A binder for this site on the heme-binding protein from Gammaproteobacteria had to cover a chemically mixed surface. Its helices and adjoining loops set aliphatic side chains, which gain from burial, beside charged and polar groups, which are costly to strip of water unless given a partner. Structures and binding outcomes alike were predictions from a modelled interface, and none was measured.

Target sequence: MLNQKIVQQLVYSALDIAGHNNQAIAVSVCDTHGELLAFSRMDNVSVQAGLLAQNKAYTSARDRQPSGNLGAWARETGKDLSYWTDSKITGFKGGVPIQRRGQVIGAIGISGLSEDDDEALAEKVIQLVL

Starting minibinder, 67 residues: SPNIRLVVYMDEDDEYRVLILARDKDGKPLVEIRKGDTPEEAADAAYEAIGDEDLYASVLAKAKANQ

Folding the sequences together gives this model.
Amino acid sequence: MLNQKIVQQLVYSALDIAGHNNQAIAVSVCDTHGELLAFSRMDNVSVQAGLLAQNKAYTSARDRQPSGNLGAWARETGKDLSYWTDSKITGFKGGVPIQRRGQVIGAIGISGLSEDDDEALAEKVIQLVL
Amino acid sequence: SPNIRLVVYMDEDDEYRVLILARDKDGKPLVEIRKGDTPEEAADAAYEAIGDEDLYASVLAKAKANQ
């Protein structure tokens, strides 16, 4: 299970890397149920990007896979994400499950960059901290 | 060095983690992550990423302060 020390390290590392790269992001970390553990939105990042970061983490925790996989599924099948019957589900890349010893222990979500860059930053932050 | 900032910490398994926030001579940001089981190994790994003697010394000092 994620503890608050690790959660804070995940958030601060994401902000540090983004700030160093002259990028502005929102970052969210949640538990295995998708319940919010920490959130930060940098100055000049839209409220919508903040909501998306939270929903990306939520999606990745609830479905135990990167949130972008759901978007790929919708494109490949011609269906849409309403089939999940949960309005917080998003198919945008940027949500990534946090795994330890083969188990999903939570998720991180990032918004404010391109989809690929959001996901890459999330993966990099997990690699750094865990 | 004014163009390099780093964060060093030890995980639960006594592995040192190094975040290197640097800029090249053109000001382009560089972000590198390295790991080591000892302060010396972490400093060596950081030097392999960015061959800067001040970085090596800084990583070594910060890693030893965490022991």

The binder laid three strands across the site, meeting target D16, I17, H20 and N21 around the end of one helix and target K124, Q127, L128 and L130 around the end of another. A binder loop reached target R100. Each candidate was made from, and compared with, the best design so far, called the template. All replacements were in the binder.

The first candidate, Y9I with Y16F, was predicted to bind more tightly. In the first strand, binder Y9 had rested on target L128, whereas I9 met both L128 and Q9, suggesting that a compact aliphatic group fitted well between the helices. Binder position 16 had no lasting contact with either ring. Binder E12 and R17 also gained packing against target R100 and L128, respectively. Neither replacement was tested alone, and both entered the template.

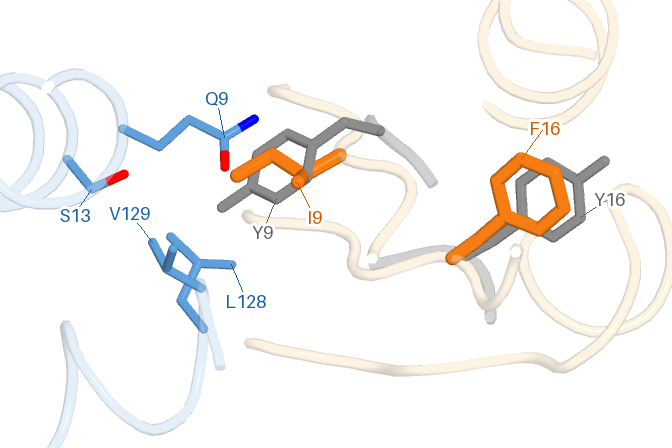
Y9I and Y16F with target Q9, S13, L128 and V129; old side chains are gray, new ones orange and target residues blue. Only one of the repeated predictions is pictured each time, with dashes for its possible hydrogen bonds; a bond that most other predictions lack is treated as absent in the text.

With I9T, A22L and R23S, computed binding went down sharply, and the complex could not be modelled reliably. In the template's second strand, A22 had hydrogen-bonded to target H20 through its backbone, while R23 lay against H20 and bonded to its main chain. Serine may have been too short to do the same, and threonine offered target L128 less nonpolar surface than isoleucine, but the effects could not be separated.

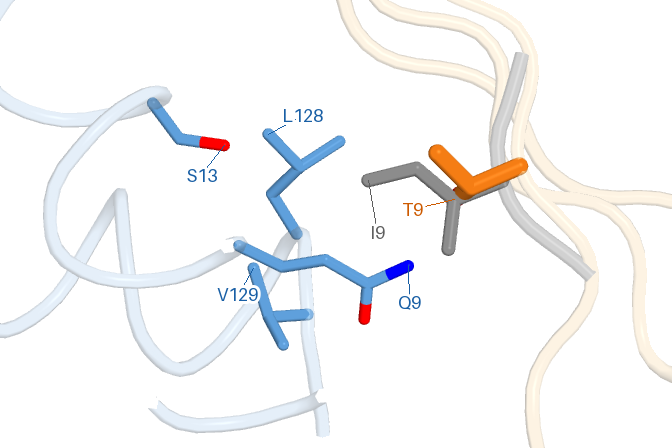
I9T, overlaid on the template's pose, with target Q9, S13, L128 and V129.

D11T, in the first strand, was predicted to strengthen binding greatly. The aspartate had made no persistent contact, and the threonine only grazed target V129 and L130, while binder R17 lost its hydrogen bond to the backbone of target L128. These contacts did not explain so large a gain, although removing a negative charge beside nonpolar residues may have helped. This candidate became the template.

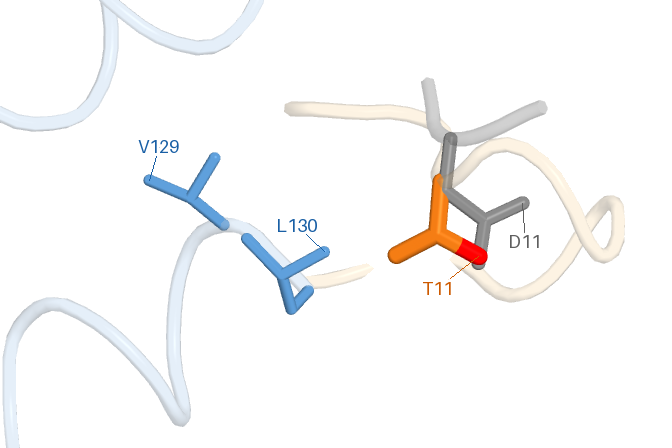
D11T with target V129 and L130.

A candidate carrying D13Y and L21S was predicted to bind far more weakly and had no dependable placement. Binder D13, in the loop, had formed salt bridges with target R100 and R101, and binder L21, in the second strand, had covered target D16, I17 and H20. Tyrosine lacked the charge and serine the nonpolar bulk, so either loss could have been responsible.

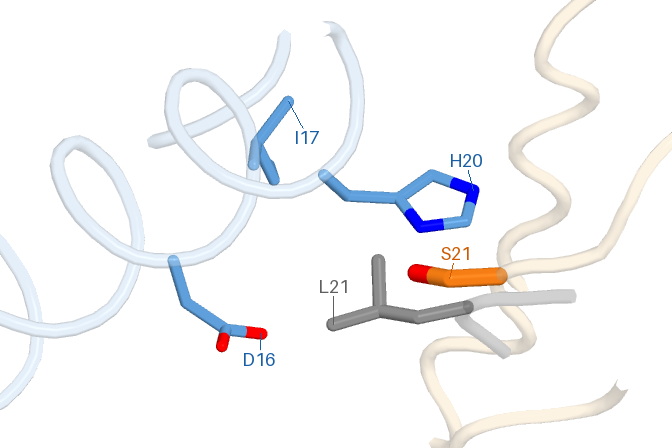
L21S with target D16, I17 and H20.

L21V alone was predicted to be severely damaging, again leaving the binding mode uncertain. Valine is hydrophobic and suits strands, but it is one carbon shorter than leucine and branches closer to the backbone. The patch formed by target D16, I17 and H20 therefore seemed to require leucine's reach or shape.

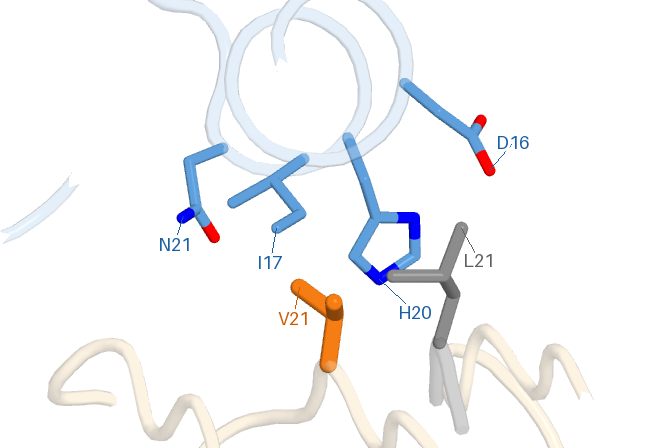
L21V with target D16, I17, H20 and N21.

Together, R23T, V31M and I33W were predicted to weaken binding greatly. Binder R23 had leaned on target H20, and in the third strand V31 had met target I17 and I33 had met target K124 and L128. The larger side chains may have crowded the helices, or threonine may have fallen short of H20, but no trustworthy model was available to distinguish these explanations.

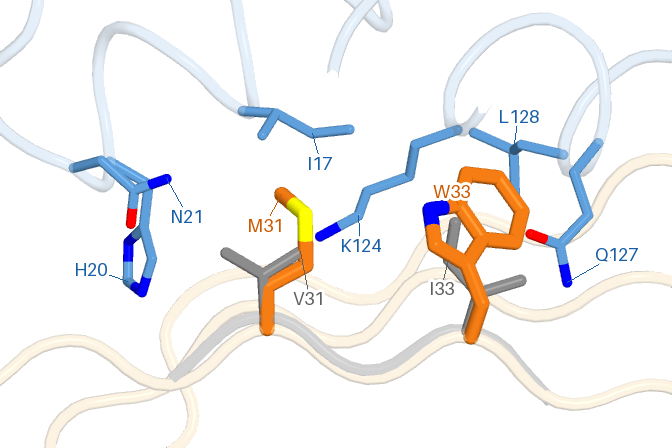
V31M and I33W, overlaid on the template's pose, with target I17, H20, K124 and L128.

L30I left computed binding essentially unchanged and was not kept. This third-strand position hydrogen-bonded to target H20 through its backbone both before and after, an interaction available to either isomer.

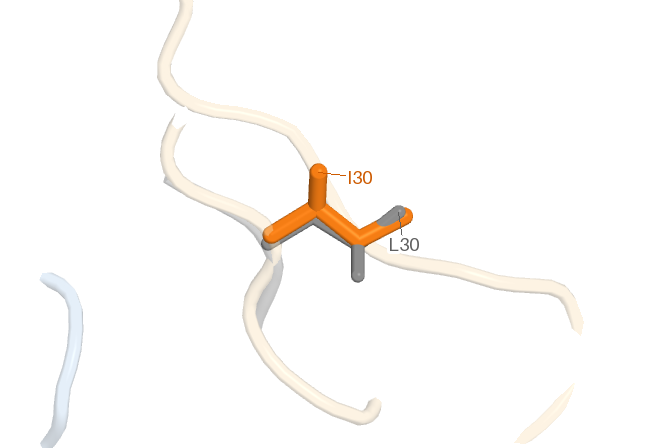
L30I, with no target residue near enough to be drawn.

M10K was predicted to be tolerated, with no clear gain. Neither methionine nor lysine engaged the target steadily from this first-strand position, which probably explained why the added charge mattered little. The template retained M10.

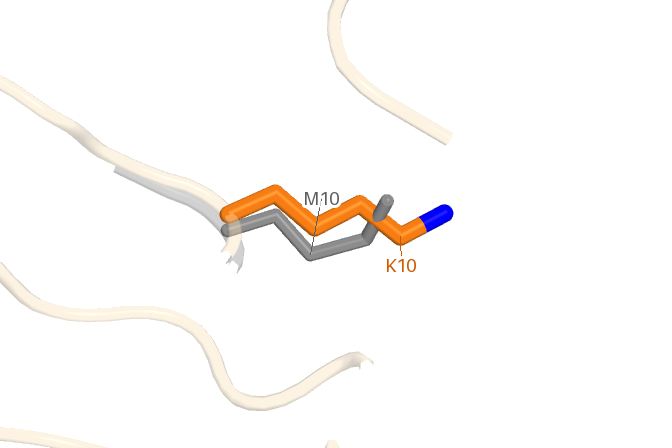
M10K, with no target residue within drawing range.

For V7R, E12P and N66L combined, computed binding went up. In the first strand, binder V7 had only brushed target D16, whereas the longer, positively charged R7 formed a salt bridge with it. In the loop, binder E12 had made a hydrogen bond to target N3, packing contacts with target I6 and R100, and a salt bridge with R100. Proline instead lay against target R100 and L130, and binder T11 settled onto L130. Position 66, in a binder helix, had no stable target contact before or after. The new salt bridge was a plausible but unisolated contributor, and all three replacements were carried forward.

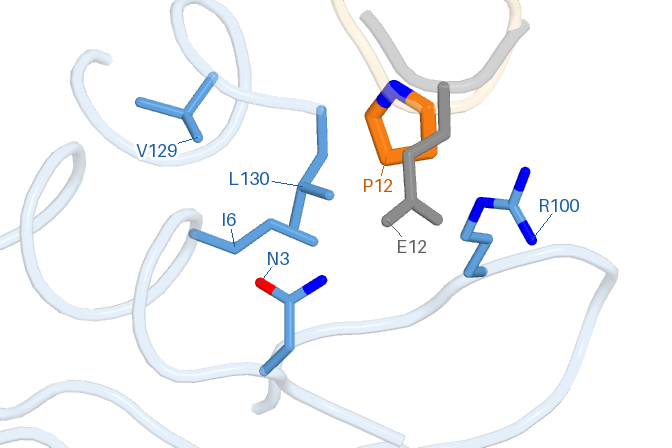
E12P with target N3, I6, R100, V129 and L130.

The pairing of P12E and L30I was predicted to bind about as tightly as the template, which was retained. The restored glutamate touched target I6 and paired with target R100, but binder positions 11 and 12 no longer rested on target L130, apparently an even exchange. Binder I30 kept the backbone bond to target H20, and binder R23 gained a bond to that residue's main chain.

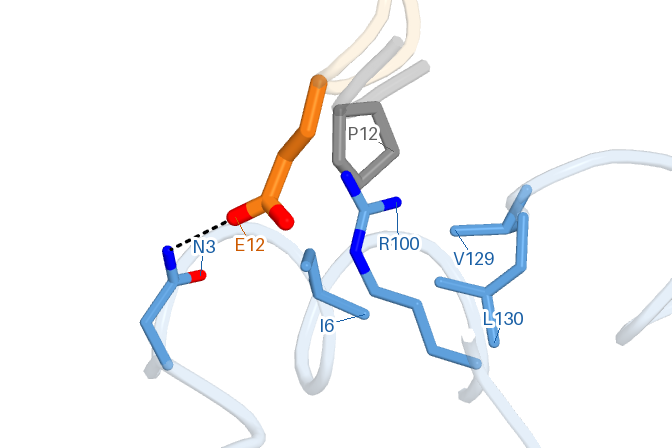
P12E with target N3, I6, R100, V129 and L130.

Computed binding held level with M10K and P12E, and neither was adopted. Binder K10 found no steady partner, while E12 again traded the packing around target L130 for contact with target I6 and a salt bridge to R100.

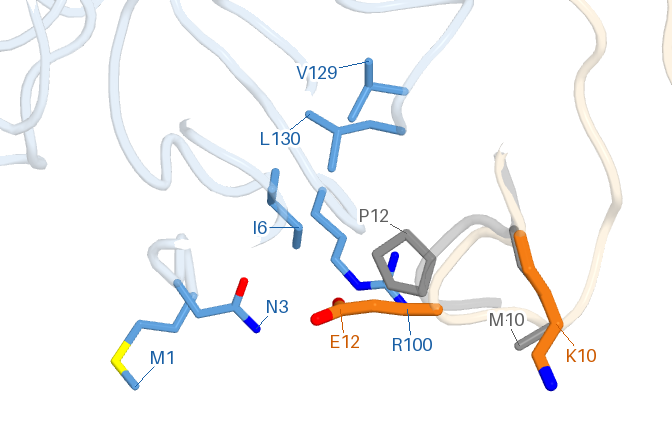
P12E and M10K with target N3, I6, R100 and L130.

The replacements R7F, L21K and P29I were predicted to be highly damaging, and no credible docked arrangement emerged. Phenylalanine could not preserve the salt bridge to target D16, and lysine put a charge where leucine had lain against target D16 and H20. Isoleucine displaced a third-strand proline that had fitted against target H20 and N21. Any of the three could have contributed.

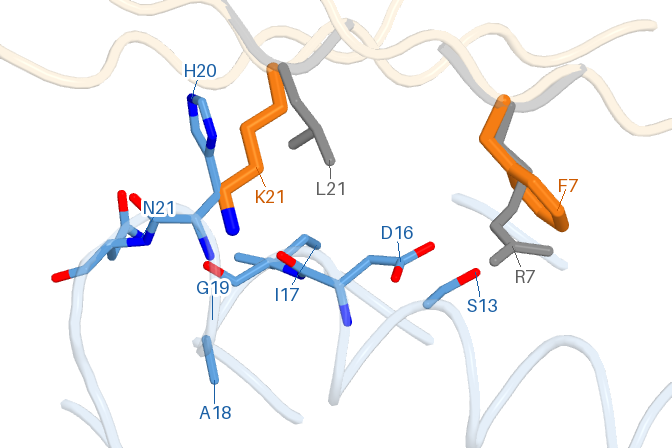
L21K and R7F, overlaid on the template's pose, with target D16, I17, H20 and N21.

Combining M10K, P12E and L30I was predicted to be neutral, so the template stood. Binder K10 still had no lasting contact, I30 kept its backbone bond to target H20, and R23 gained one to the H20 main chain. Binder T11 left target L130, and E12 met target I6 and hydrogen-bonded to target N3 without bridging to R100. That salt bridge thus appeared dispensable.

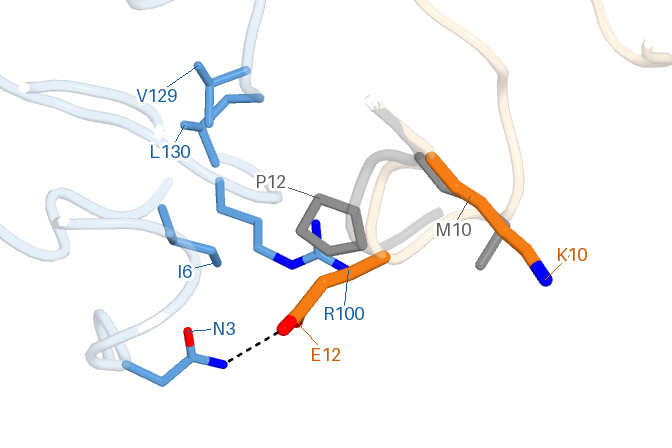
P12E and M10K with target N3, I6, R100, V129 and L130.

P12E with D14G made no appreciable difference to computed binding and was not taken forward. Binder E12 lay against target I6 and R100 and paired with the arginine's charge, as binder T11 lost its hold on target L130. Binder position 14, in the second strand, had no consistent contact as aspartate or glycine.

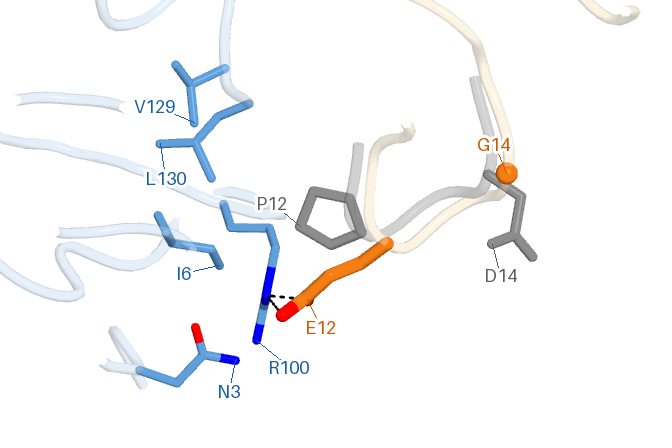
P12E and D14G with target N3, I6, R100 and L130.

The candidate with L6N, R7V and P12E was predicted to bind much more weakly and could not be positioned with confidence. R7V removed a salt bridge to target D16, yet V7 and E12 had coexisted in an earlier template. This cast suspicion on L6N, alone or in combination. Binder L6 had no steady target contact, so any effect was probably indirect, perhaps through asparagine's poor fit to a strand.

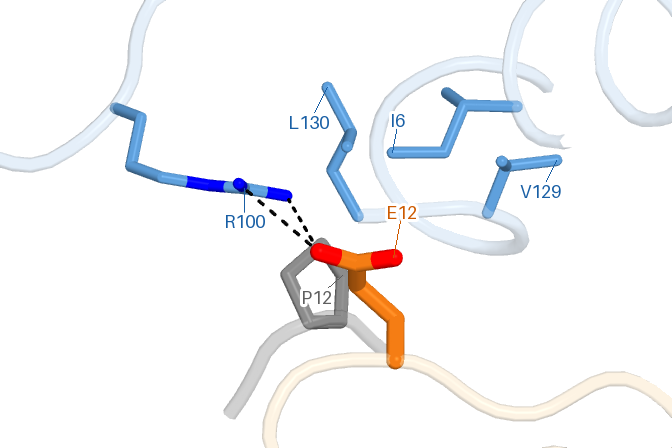
P12E with target I6, R100, V129 and L130.

R17V and L19Y, both in the second strand, sent computed binding steeply down, with no reliable model of the complex. Binder R17 had hydrogen-bonded to the backbone of target Q127 and lain along L128, and binder L19 had spanned target I17 and L128. A valine side chain could not donate that bond, and tyrosine may have been too large or polar for the aliphatic patch. Their shares of the loss were unresolved.

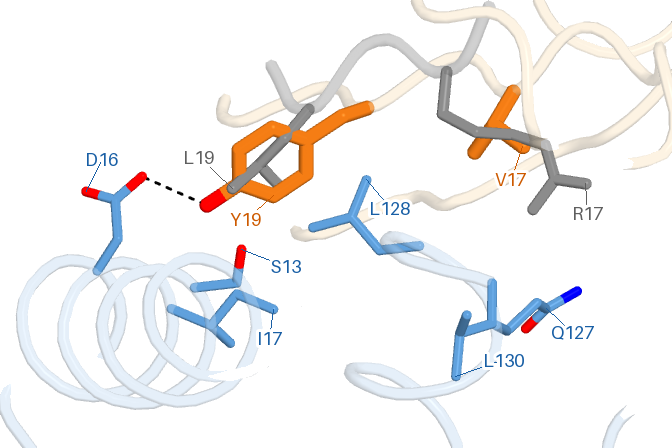
L19Y and R17V with target I17, Q127, L128 and L130.

L6S and P12E were predicted to be tolerated, without improving on the template. Binder S6, like leucine, made no persistent contact. Binder E12 again met target I6 and formed a salt bridge with R100, while binder T11 came away from target L130. Position 6 evidently did not require a hydrophobic side chain, so the earlier loss with L6N may have reflected asparagine specifically or the simultaneous removal of R7.

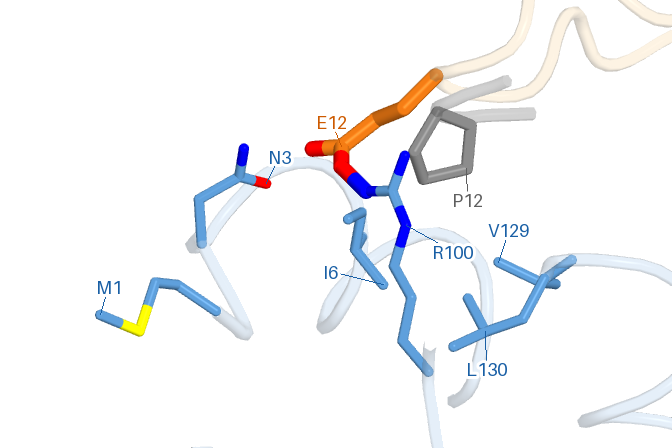
P12E with target M1, N3, I6, R100 and L130.

The best design overall carried V7R, Y9I, D11T, E12P, Y16F and N66L. It was predicted to bind far more tightly than the starting design, and its interface was modelled with confidence.

Final sequence: SPNIRLRVIMTPDDEFRVLILARDKDGKPLVEIRKGDTPEEAADAAYEAIGDEDLYASVLAKAKALQ

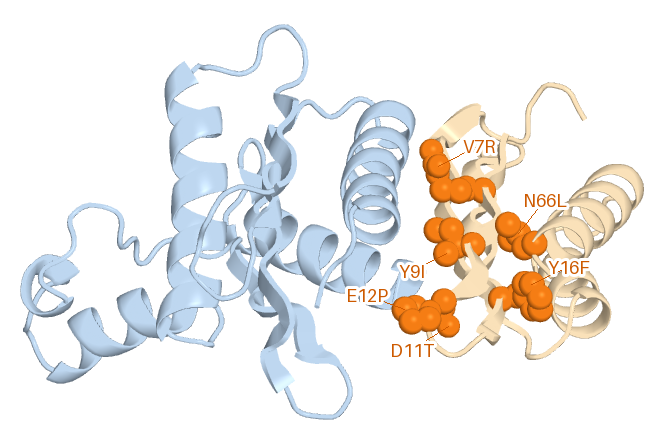
The final complex, with the target pale blue, the binder pale orange and side chains that differ from the start as orange spheres.

The predictions favored a sheet presenting medium-sized aliphatic side chains to the two target helices: binder I9, L19 and I33 around target L128, binder L19 and V31 on target I17, and binder L21 against target D16 and H20. The evidence was most direct for L21, where even valine was predicted to be severely damaging. Target H20 was further held by binder R23 and P29 and by backbone hydrogen bonds from positions 22 and 30.

Around this core, the favored design matched the target's polar groups, with binder R5 and R7 at target D16, binder D13 at target R100 and R101, and binder R17 at the backbone of target Q127. Neutral threonine was strongly preferred to aspartate at binder position 11, near target V129 and L130. Position 12 accepted proline or glutamate, and the replacements tried at 10, 14 and 30 mattered little. The predictions argued against shortening binder L21 and, less certainly because those replacements came in groups, against placing large aromatics at 19 or 33, making the core polar, or removing the charged partners at 7, 13 and 17.